The target is the BRCT domain of DNA ligase from Leptospira borgpetersenii serovar Hardjo-bovis.

Target sequence: SDQQPFAGQSWCVTGSFENFQPRDKAMDLVVYYGGRKVSAVSSKTTHLLAGPGAGSKLEKANELGIVVYNEKQFLDLLKSLKINFKNTI

Starting nanobody, numbered sequentially along the chain: EVQLVESGGGLVQPGGSLTLSCAASGFTFSDYDMAWYRQAPGKKRELVAYILFNGGSNYMKSVKGRFTISRDNAKNSVYLQMNSLRAEDTAVYYCAASYLGALFDYWGQGTLVTVSS

Predicted structure:
Amino acid sequence: SDQQPFAGQSWCVTGSFENFQPRDKAMDLVVYYGGRKVSAVSSKTTHLLAGPGAGSKLEKANELGIVVYNEKQFLDLLKSLKINFKNTI
Amino acid sequence: EVQLVESGGGLVQPGGSLTLSCAASGFTFSDYDMAWYRQAPGKKRELVAYILFNGGSNYMKSVKGRFTISRDNAKNSVYLQMNSLRAEDTAVYYCAASYLGALFDYWGQGTLVTVSS
């Protein structure tokens, strides 16, 4: 497919990040590559990107069985997908 | 063709232990997140544990501290060590795989775990 690795995915973000300031830059990548950004953790959320300071959203994601990535894991995912976000945005 | 084959289910007494195995073929295993789900009769299938392609893992609250997920990329296998089993752990357990953060699209046939006196 044509570089839409996040197609069908709905990502929520919480907490703070070193490489995404503001943190919505991480969600901009998700959207640019075919995903959806959602503002809350619900049954419609597929993934949570959680940095330090994550609170109730992280707890709810764990309760709902939503896959959680921390910043390092998200950066590793982008690298494996060949997404060079420093040159893209 | 993608195959996920679970094994290791059975009957065990409360407090006992079981190890589930899932052998994978038909894809580059090291690029996949792996998970165990379970489904009790009349209940929705629920995530038990997952292990990301780069080794990070997480667990549902009720099994944390009792279950351990692990993977062996050389053997194309993922494991679930289940200790201190309780009756509430009775379910069919499914292995699932997803490519690099995708949704879990590949599923095994399931293996039954029964925890009963």
């Amino acid at each position: 497919s044509d570089q839409q690795p996040f197609a069908g995915q709905s990502w929520c973000v919480t907490g703070s990040f070193e490489n995404f300031q503001p943190r919505d830059k991480a969600m901009d990548l998700v959207v640019y590559y075919g995903g959806r950004k959602v503002s809350a953790v619900s049954s419609k959320t597929t993934h949570l990107l959680a940095g330090p300071g994550a609170g109730s959203k992280l707890e709810k994601a764990n309760e709902l069985g939503i896959v959680v990535y921390n910043e390092k894991q998200f950066l590793d995912l982008l690298k494996s997908l060949k997404i060079n976000f420093k040159n893209t945005i | 063709e993608v195959q996920l084959v679970e094994s290791g289910g059975g009957l065990v007494q409360p407090g006992g232990s079981l190890t589930l195995s899932c052998a994978a073929s038909g894809f580059t295993f090291s690029d996949y997140d792996m998970a165990w789900y379970r489904q009790a009769p009349g209940k929705k299938r629920e995530l038990v544990a997952y292990i990301l392609f780069n080794g990070g893992s997480n667990y549902m609250k009720s099994v944390k501290g009792r279950f351990t997920i692990s993977r062996d990329n050389a053997k194309n296998s993922v494991y679930l060590q289940m200790n201190s089993l309780r009756a509430e752990d009775t379910a069919v357990y499914y292995c699932a795989a997803s490519y690099l953060g995708a949704l879990f699209d590949y599923w095994g046939q399931g293996t039954l775990v029964t925890v009963s006196s």

All complexes are computed models, and the binding outcomes drawn from them are predictions, not measurements.

The first variant combines N54L in CDR2 with L100R in CDR3 and ranks about level with the starting design. Leucine at 54 trades a hydrogen bond to target D76 for packing against it, and binder F53 loses contact with target D76 and L77. Arginine at 100 gives up target L81 but still rests on target S80 and bonds to its backbone. Gains and losses may cancel, and the starting design remains the template for further mutation.

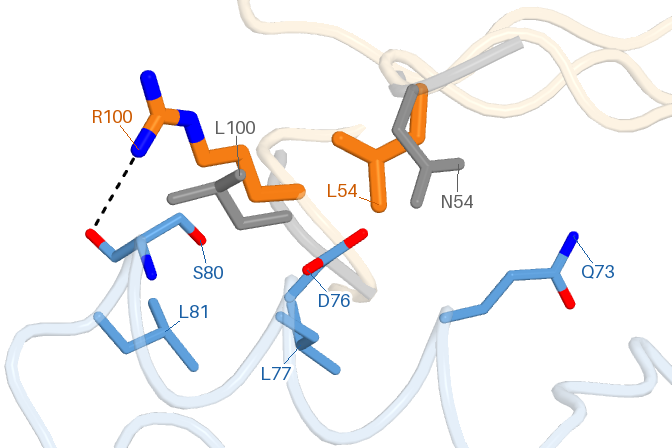
N54L and L100R, with old side chains in gray, new ones in orange and target Q73, D76, L77, S80 and L81 in blue. Here and below, any dashes link polar atoms that lie close in one sampled model; the text goes by what most predictions agree on, which may be fewer bonds.

With L52D and N54D, both in CDR2, predicted binding is far weaker. In the template, L52 lies against target Y69 and Q73, while N54 hydrogen-bonds to target D76. The variant cannot be placed reliably on the target, so its contacts are unknown. Burying a charge where leucine met an aromatic ring is a plausible cost, although the two mutations are not separated here.

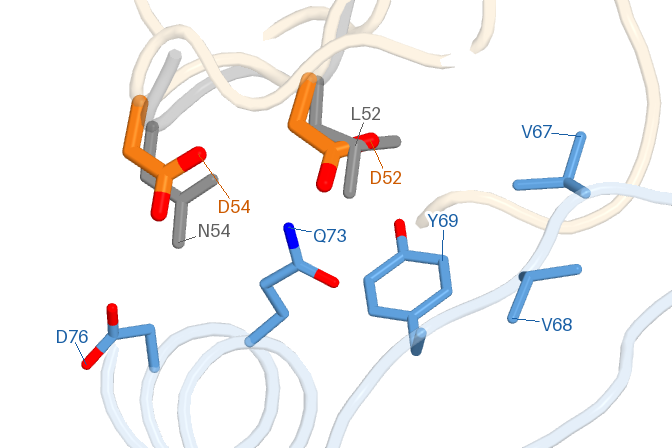
L52D and N54D overlaid on the template's pose, with target V67, V68, Y69, Q73 and D76.

F53Y in CDR2, together with A102G in CDR3, ranks better. Binder F53 packs against target D76, L77 and S80. Tyrosine keeps the packing on L77 and S80 and adds hydrogen bonds to S80 and to the backbone of D76 and L77. Binder position 102 only grazes target Q9 and H47, before and after. The added hydroxyl seems to suit this partly polar helix surface, but glycine may also contribute through loop shape. Both mutations enter the template.

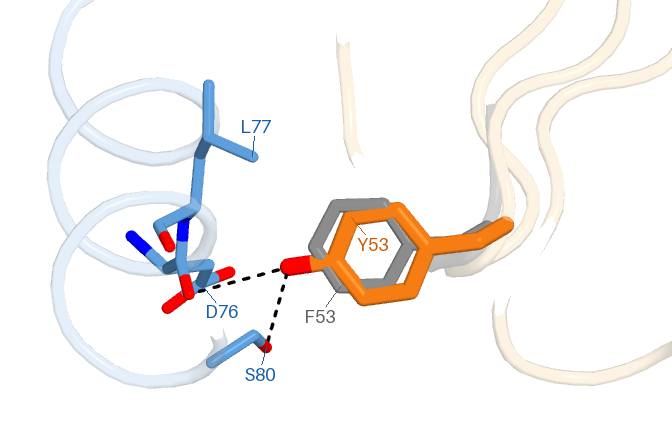
F53Y beside target D76, L77 and S80.

The CDR3 pair L100M and G101I comes out far behind in the prediction. Template L100 contacts target S80 and L81, and the backbone of G101 hydrogen-bonds to target H47. No dependable complex emerges for the variant. A branched side chain at 101 could prevent the close backbone approach that glycine allows, though methionine's share is unresolved by this pair.

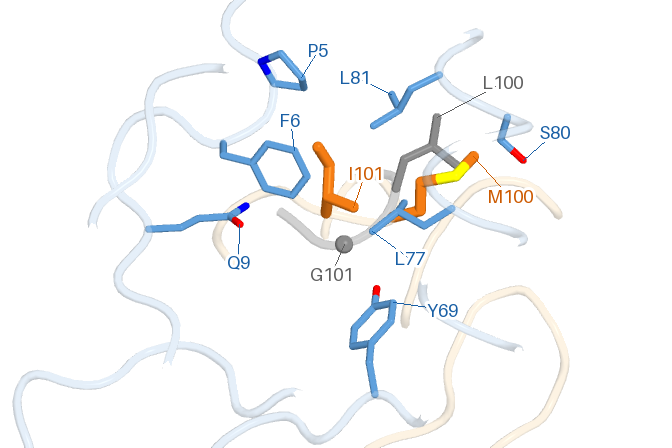
L100M and G101I among target P5, F6, Q9, Y69, L77, S80 and L81.

A variant carrying G56L in CDR2 and F104Y in CDR3 ranks far worse, and its position on the target is uncertain. The original residues are peripheral: G56 brushes target Q73, and F104 brushes target V67. Such light contacts do not explain the loss, although the CDR2 turn may depend on glycine's flexibility.

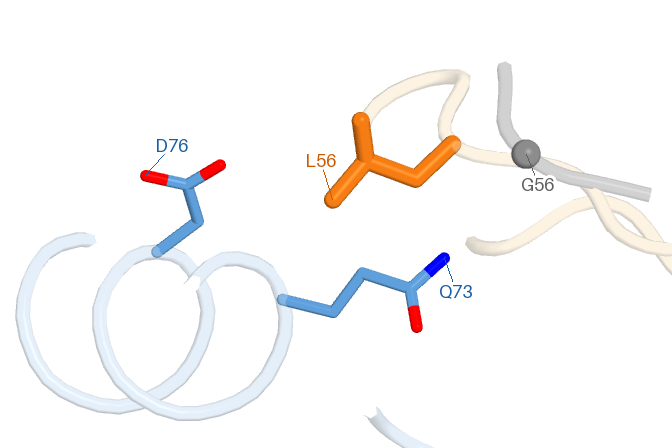
G56L with target Q73 and D76.

Predicted binding is much weaker with D33W in CDR1 and L100Q in CDR3. The mutations replace the aspartate that hydrogen-bonds to target Y69 and the leucine that rests on target S80 and L81, and the model finds no convincing arrangement. Tryptophan may crowd the target tyrosine, while glutamine may be too polar for the leucine's site.

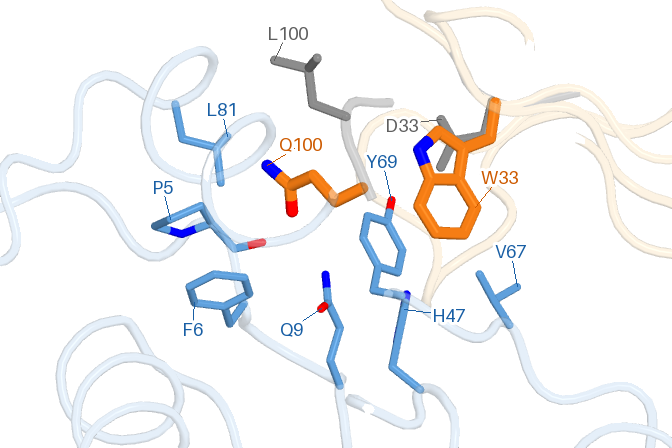
D33W and L100Q overlaid on the template's pose, with target residues including Q9, H47, Y69 and L81.

D33T alone also ranks far worse, leaving no trustworthy binding geometry. This time the loss belongs to position 33, and it occurs without a bulky replacement. Threonine can form hydrogen bonds, but it is neutral and has a shorter reach, which suggests that the hydroxyl of target Y69 is better served by a carboxylate.

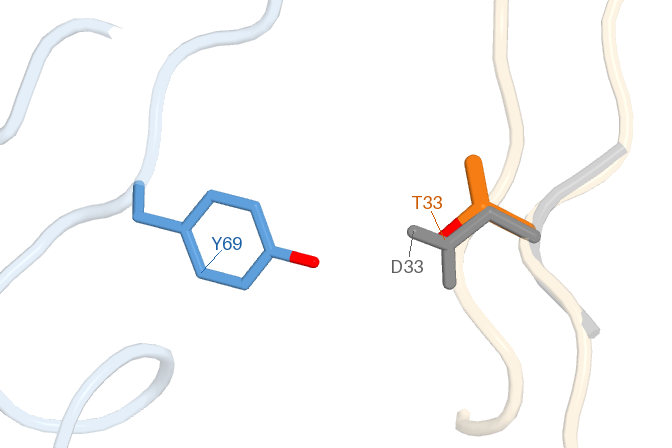
D33T overlaid on the template's pose, next to target Y69.

Introducing Y50E and N58L into CDR2 puts the variant far behind in the prediction. Template Y50 packs against target V67 and bonds to the backbone of target V68, while N58 bonds to target N62. The variant has no settled placement. Glutamate lacks the ring and the donor hydroxyl, and a leucine side chain cannot hydrogen-bond, so either mutation could be responsible.

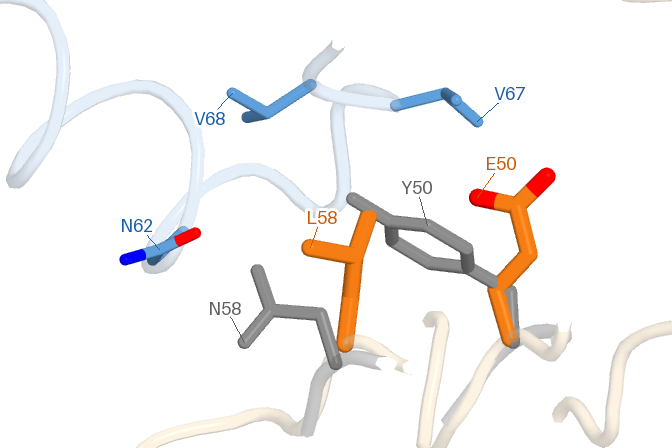
Y50E and N58L overlaid on the template's pose, with target N62, V67 and V68.

S57T in CDR2 with G102A in CDR3 ranks far worse and yields no reliable complex. Template S57 has no persistent contact, and G102 only skims target Q9 and H47, so the contacts offer little explanation. An extra methyl group might disturb either loop. However, the starting design accommodates A102, so alanine there is not excluded in every context.

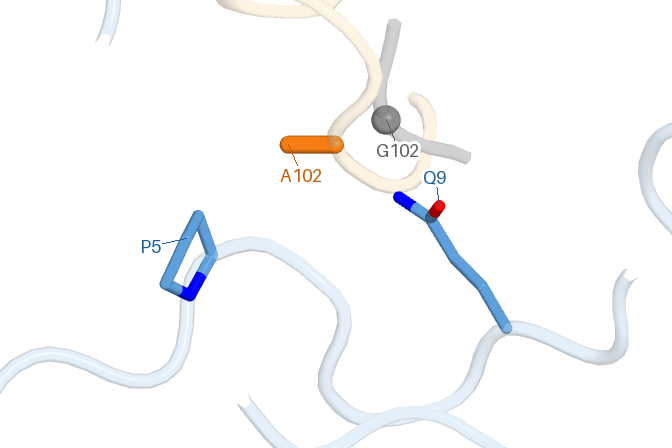
G102A near target P5 and Q9.

N54D on its own makes predicted binding far stronger. In this template N54 makes only a glancing contact with target D76, whereas aspartate hydrogen-bonds to target Q73, whose amide is a suitable donor for a carboxylate. Binder Y53 exchanges its bonds to the target backbone for a hydrogen bond to target D76 and packing on Q73 and D76, while binder L52 leaves Q73. The benefit probably includes this rearrangement. N54D joins the template, and L52D becomes the likelier cause of the earlier paired loss, although that template differed.

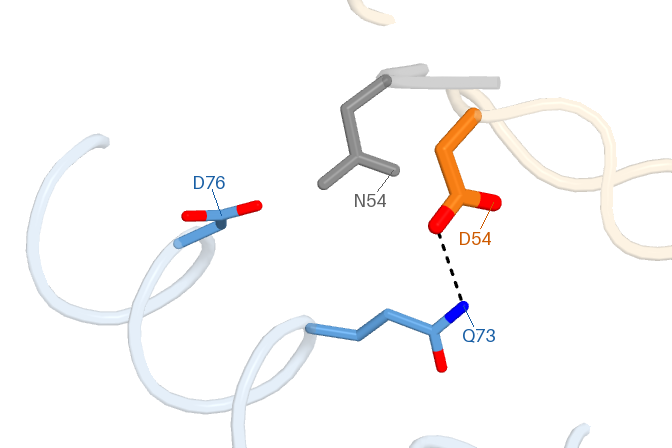
N54D with target Q73 and D76.

The combination of D54S in CDR2 and Y99Q in CDR3 ranks far worse. Serine loses the hydrogen bond to target Q73, and binder L52 and Y53 largely revert to their earlier contacts. Template Y99 hydrogen-bonds to target S80, but glutamine finds no lasting partner. Both replacements are polar, so the loss may reflect insufficient reach at either site or the missing charge at 54.

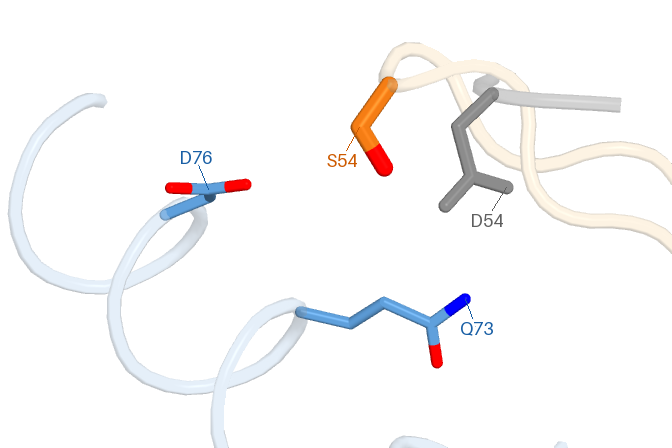
D54S with target Q73 and D76.

T28R in CDR1 and S98A in CDR3 come out ahead in the prediction and are both carried forward. Neither position touches the target consistently, before or after mutation. The new contact lies elsewhere, between binder framework residue M60 and target L64. A small shift in how the nanobody sits is possible, but the contacts do not show which mutation helps or why.

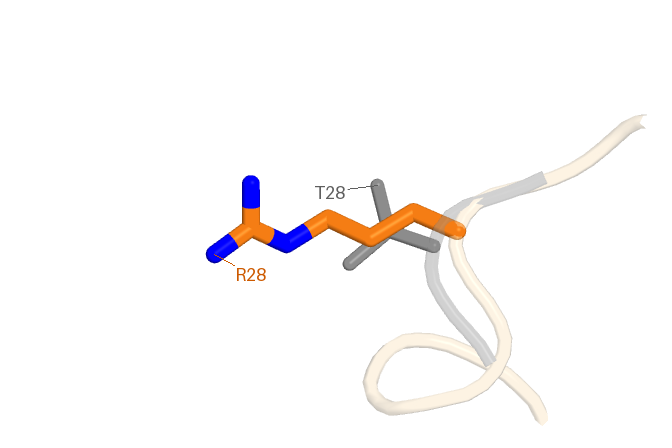
T28R, with no target residue close enough to be drawn.

For D54Y in CDR2 with L100W in CDR3, predicted binding is far weaker. Template D54 both bonds to and packs against target Q73, and L100 now lies against target Y69, D76 and L77. The variant cannot be positioned with confidence. Large aromatic side chains may overfill these sites, and tyrosine also removes the carboxylate favored at 54.

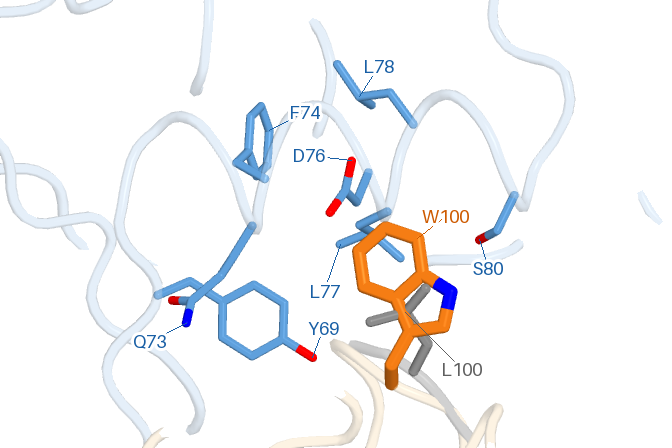
L100W overlaid on the template's pose, with target residues including Y69, Q73, D76, L77 and S80.

L100M as a single mutation ranks better and gives the new template. Where leucine contacts target Y69, D76 and L77, methionine contacts L77 and S80. Binder D33 and Y53 gain packing on target Y69, and binder Y99 regains its hydrogen bond to target S80. A flexible, unbranched hydrophobic chain may let these neighbors settle more closely. The result also points to G101I as the likely liability in the earlier pair containing L100M, allowing for the changed template.

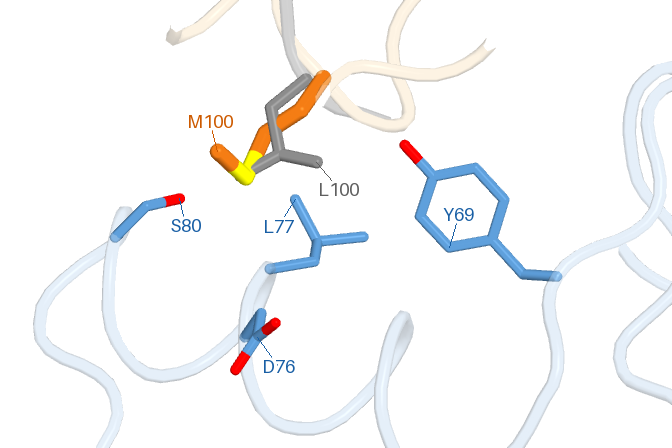
L100M among target Y69, D76, L77 and S80.

Y99D and M100I, adjacent in CDR3, fall far behind in the prediction, with no well-defined complex. Template Y99 packs against and bonds to target S80, and M100 covers target L77 and S80. Aspartate lacks the ring and reach of tyrosine, while isoleucine branches next to the backbone and may fit less easily than methionine or leucine. Either could unsettle the loop.

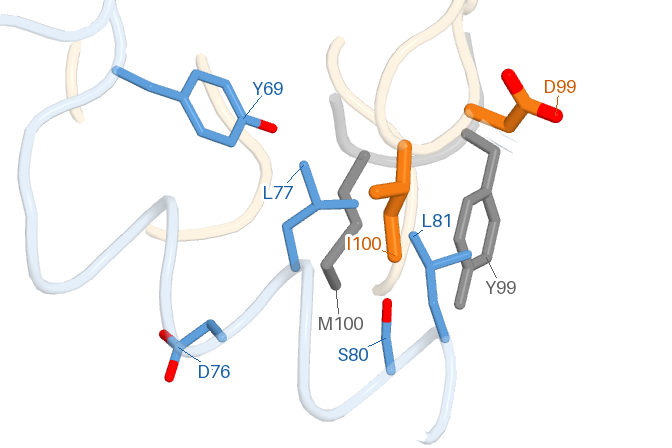
Y99D and M100I overlaid on the template's pose, with target Y69, D76, L77, S80 and L81.

The variant with Y50K in CDR2 and F104D in CDR3 ranks far worse, and its binding mode is unresolved. Template Y50 rests on target V67 and bonds to the backbone of target V68, while F104 lightly touches the same valine. Both mutations replace an aromatic ring with a charge near this nonpolar residue, which is probably unfavorable, but their effects cannot be separated.

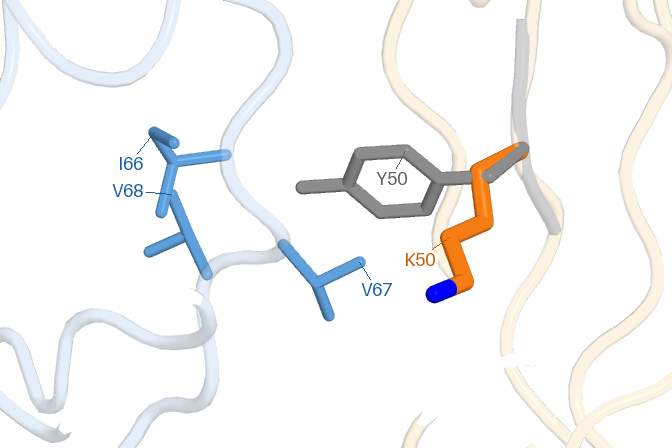
Y50K overlaid on the template's pose, with target I66, V67 and V68.

The best design overall carries T28R, F53Y, N54D, S98A, L100M and A102G. It ranks far better than the starting nanobody, and its interface is predicted with confidence.

Final sequence: EVQLVESGGGLVQPGGSLTLSCAASGFRFSDYDMAWYRQAPGKKRELVAYILYDGGSNYMKSVKGRFTISRDNAKNSVYLQMNSLRAEDTAVYYCAAAYMGGLFDYWGQGTLVTVSS

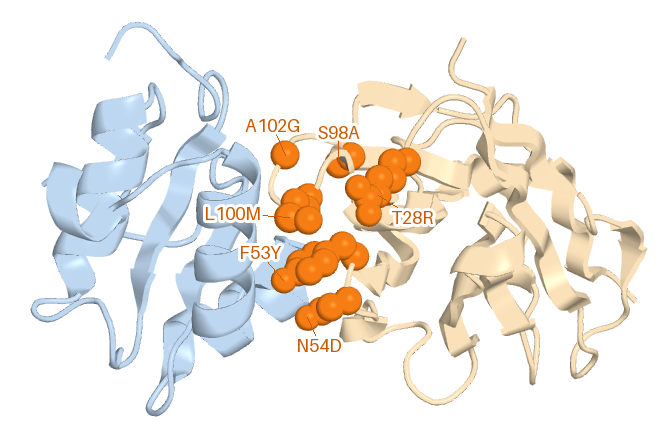
The final complex, with the target in pale blue, the binder in pale orange and side chains that differ from the start as orange spheres.

The predictions favor a binder that surrounds target Y69 and follows the helix from Q73 to S80 with well-placed polar groups and moderate hydrophobic bulk. Single mutations give the clearest preferences: aspartate at binder position 33 for target Y69, aspartate at 54 for target Q73, and methionine at 100 for target L77 and S80. Contacts and paired mutations also support a nonpolar residue at 52 against target Y69, and tyrosines at 50, 53 and 99, each combining packing with hydrogen bonding.

Glycines at binder positions 101 and 102 appear to suit the close approach to target H47, where both bond through their backbones. Binder N58 supplies an amide for target N62, and hydrophobic L47, M60 and L103 complete the modelled interface, although those three are not varied. The predictions disfavor replacing D33 and, on the less direct evidence of pairs, charges at 50 or 52, large aromatics at 54 or 100, smaller polar residues at 99, and bulky side chains in place of G56 or G101.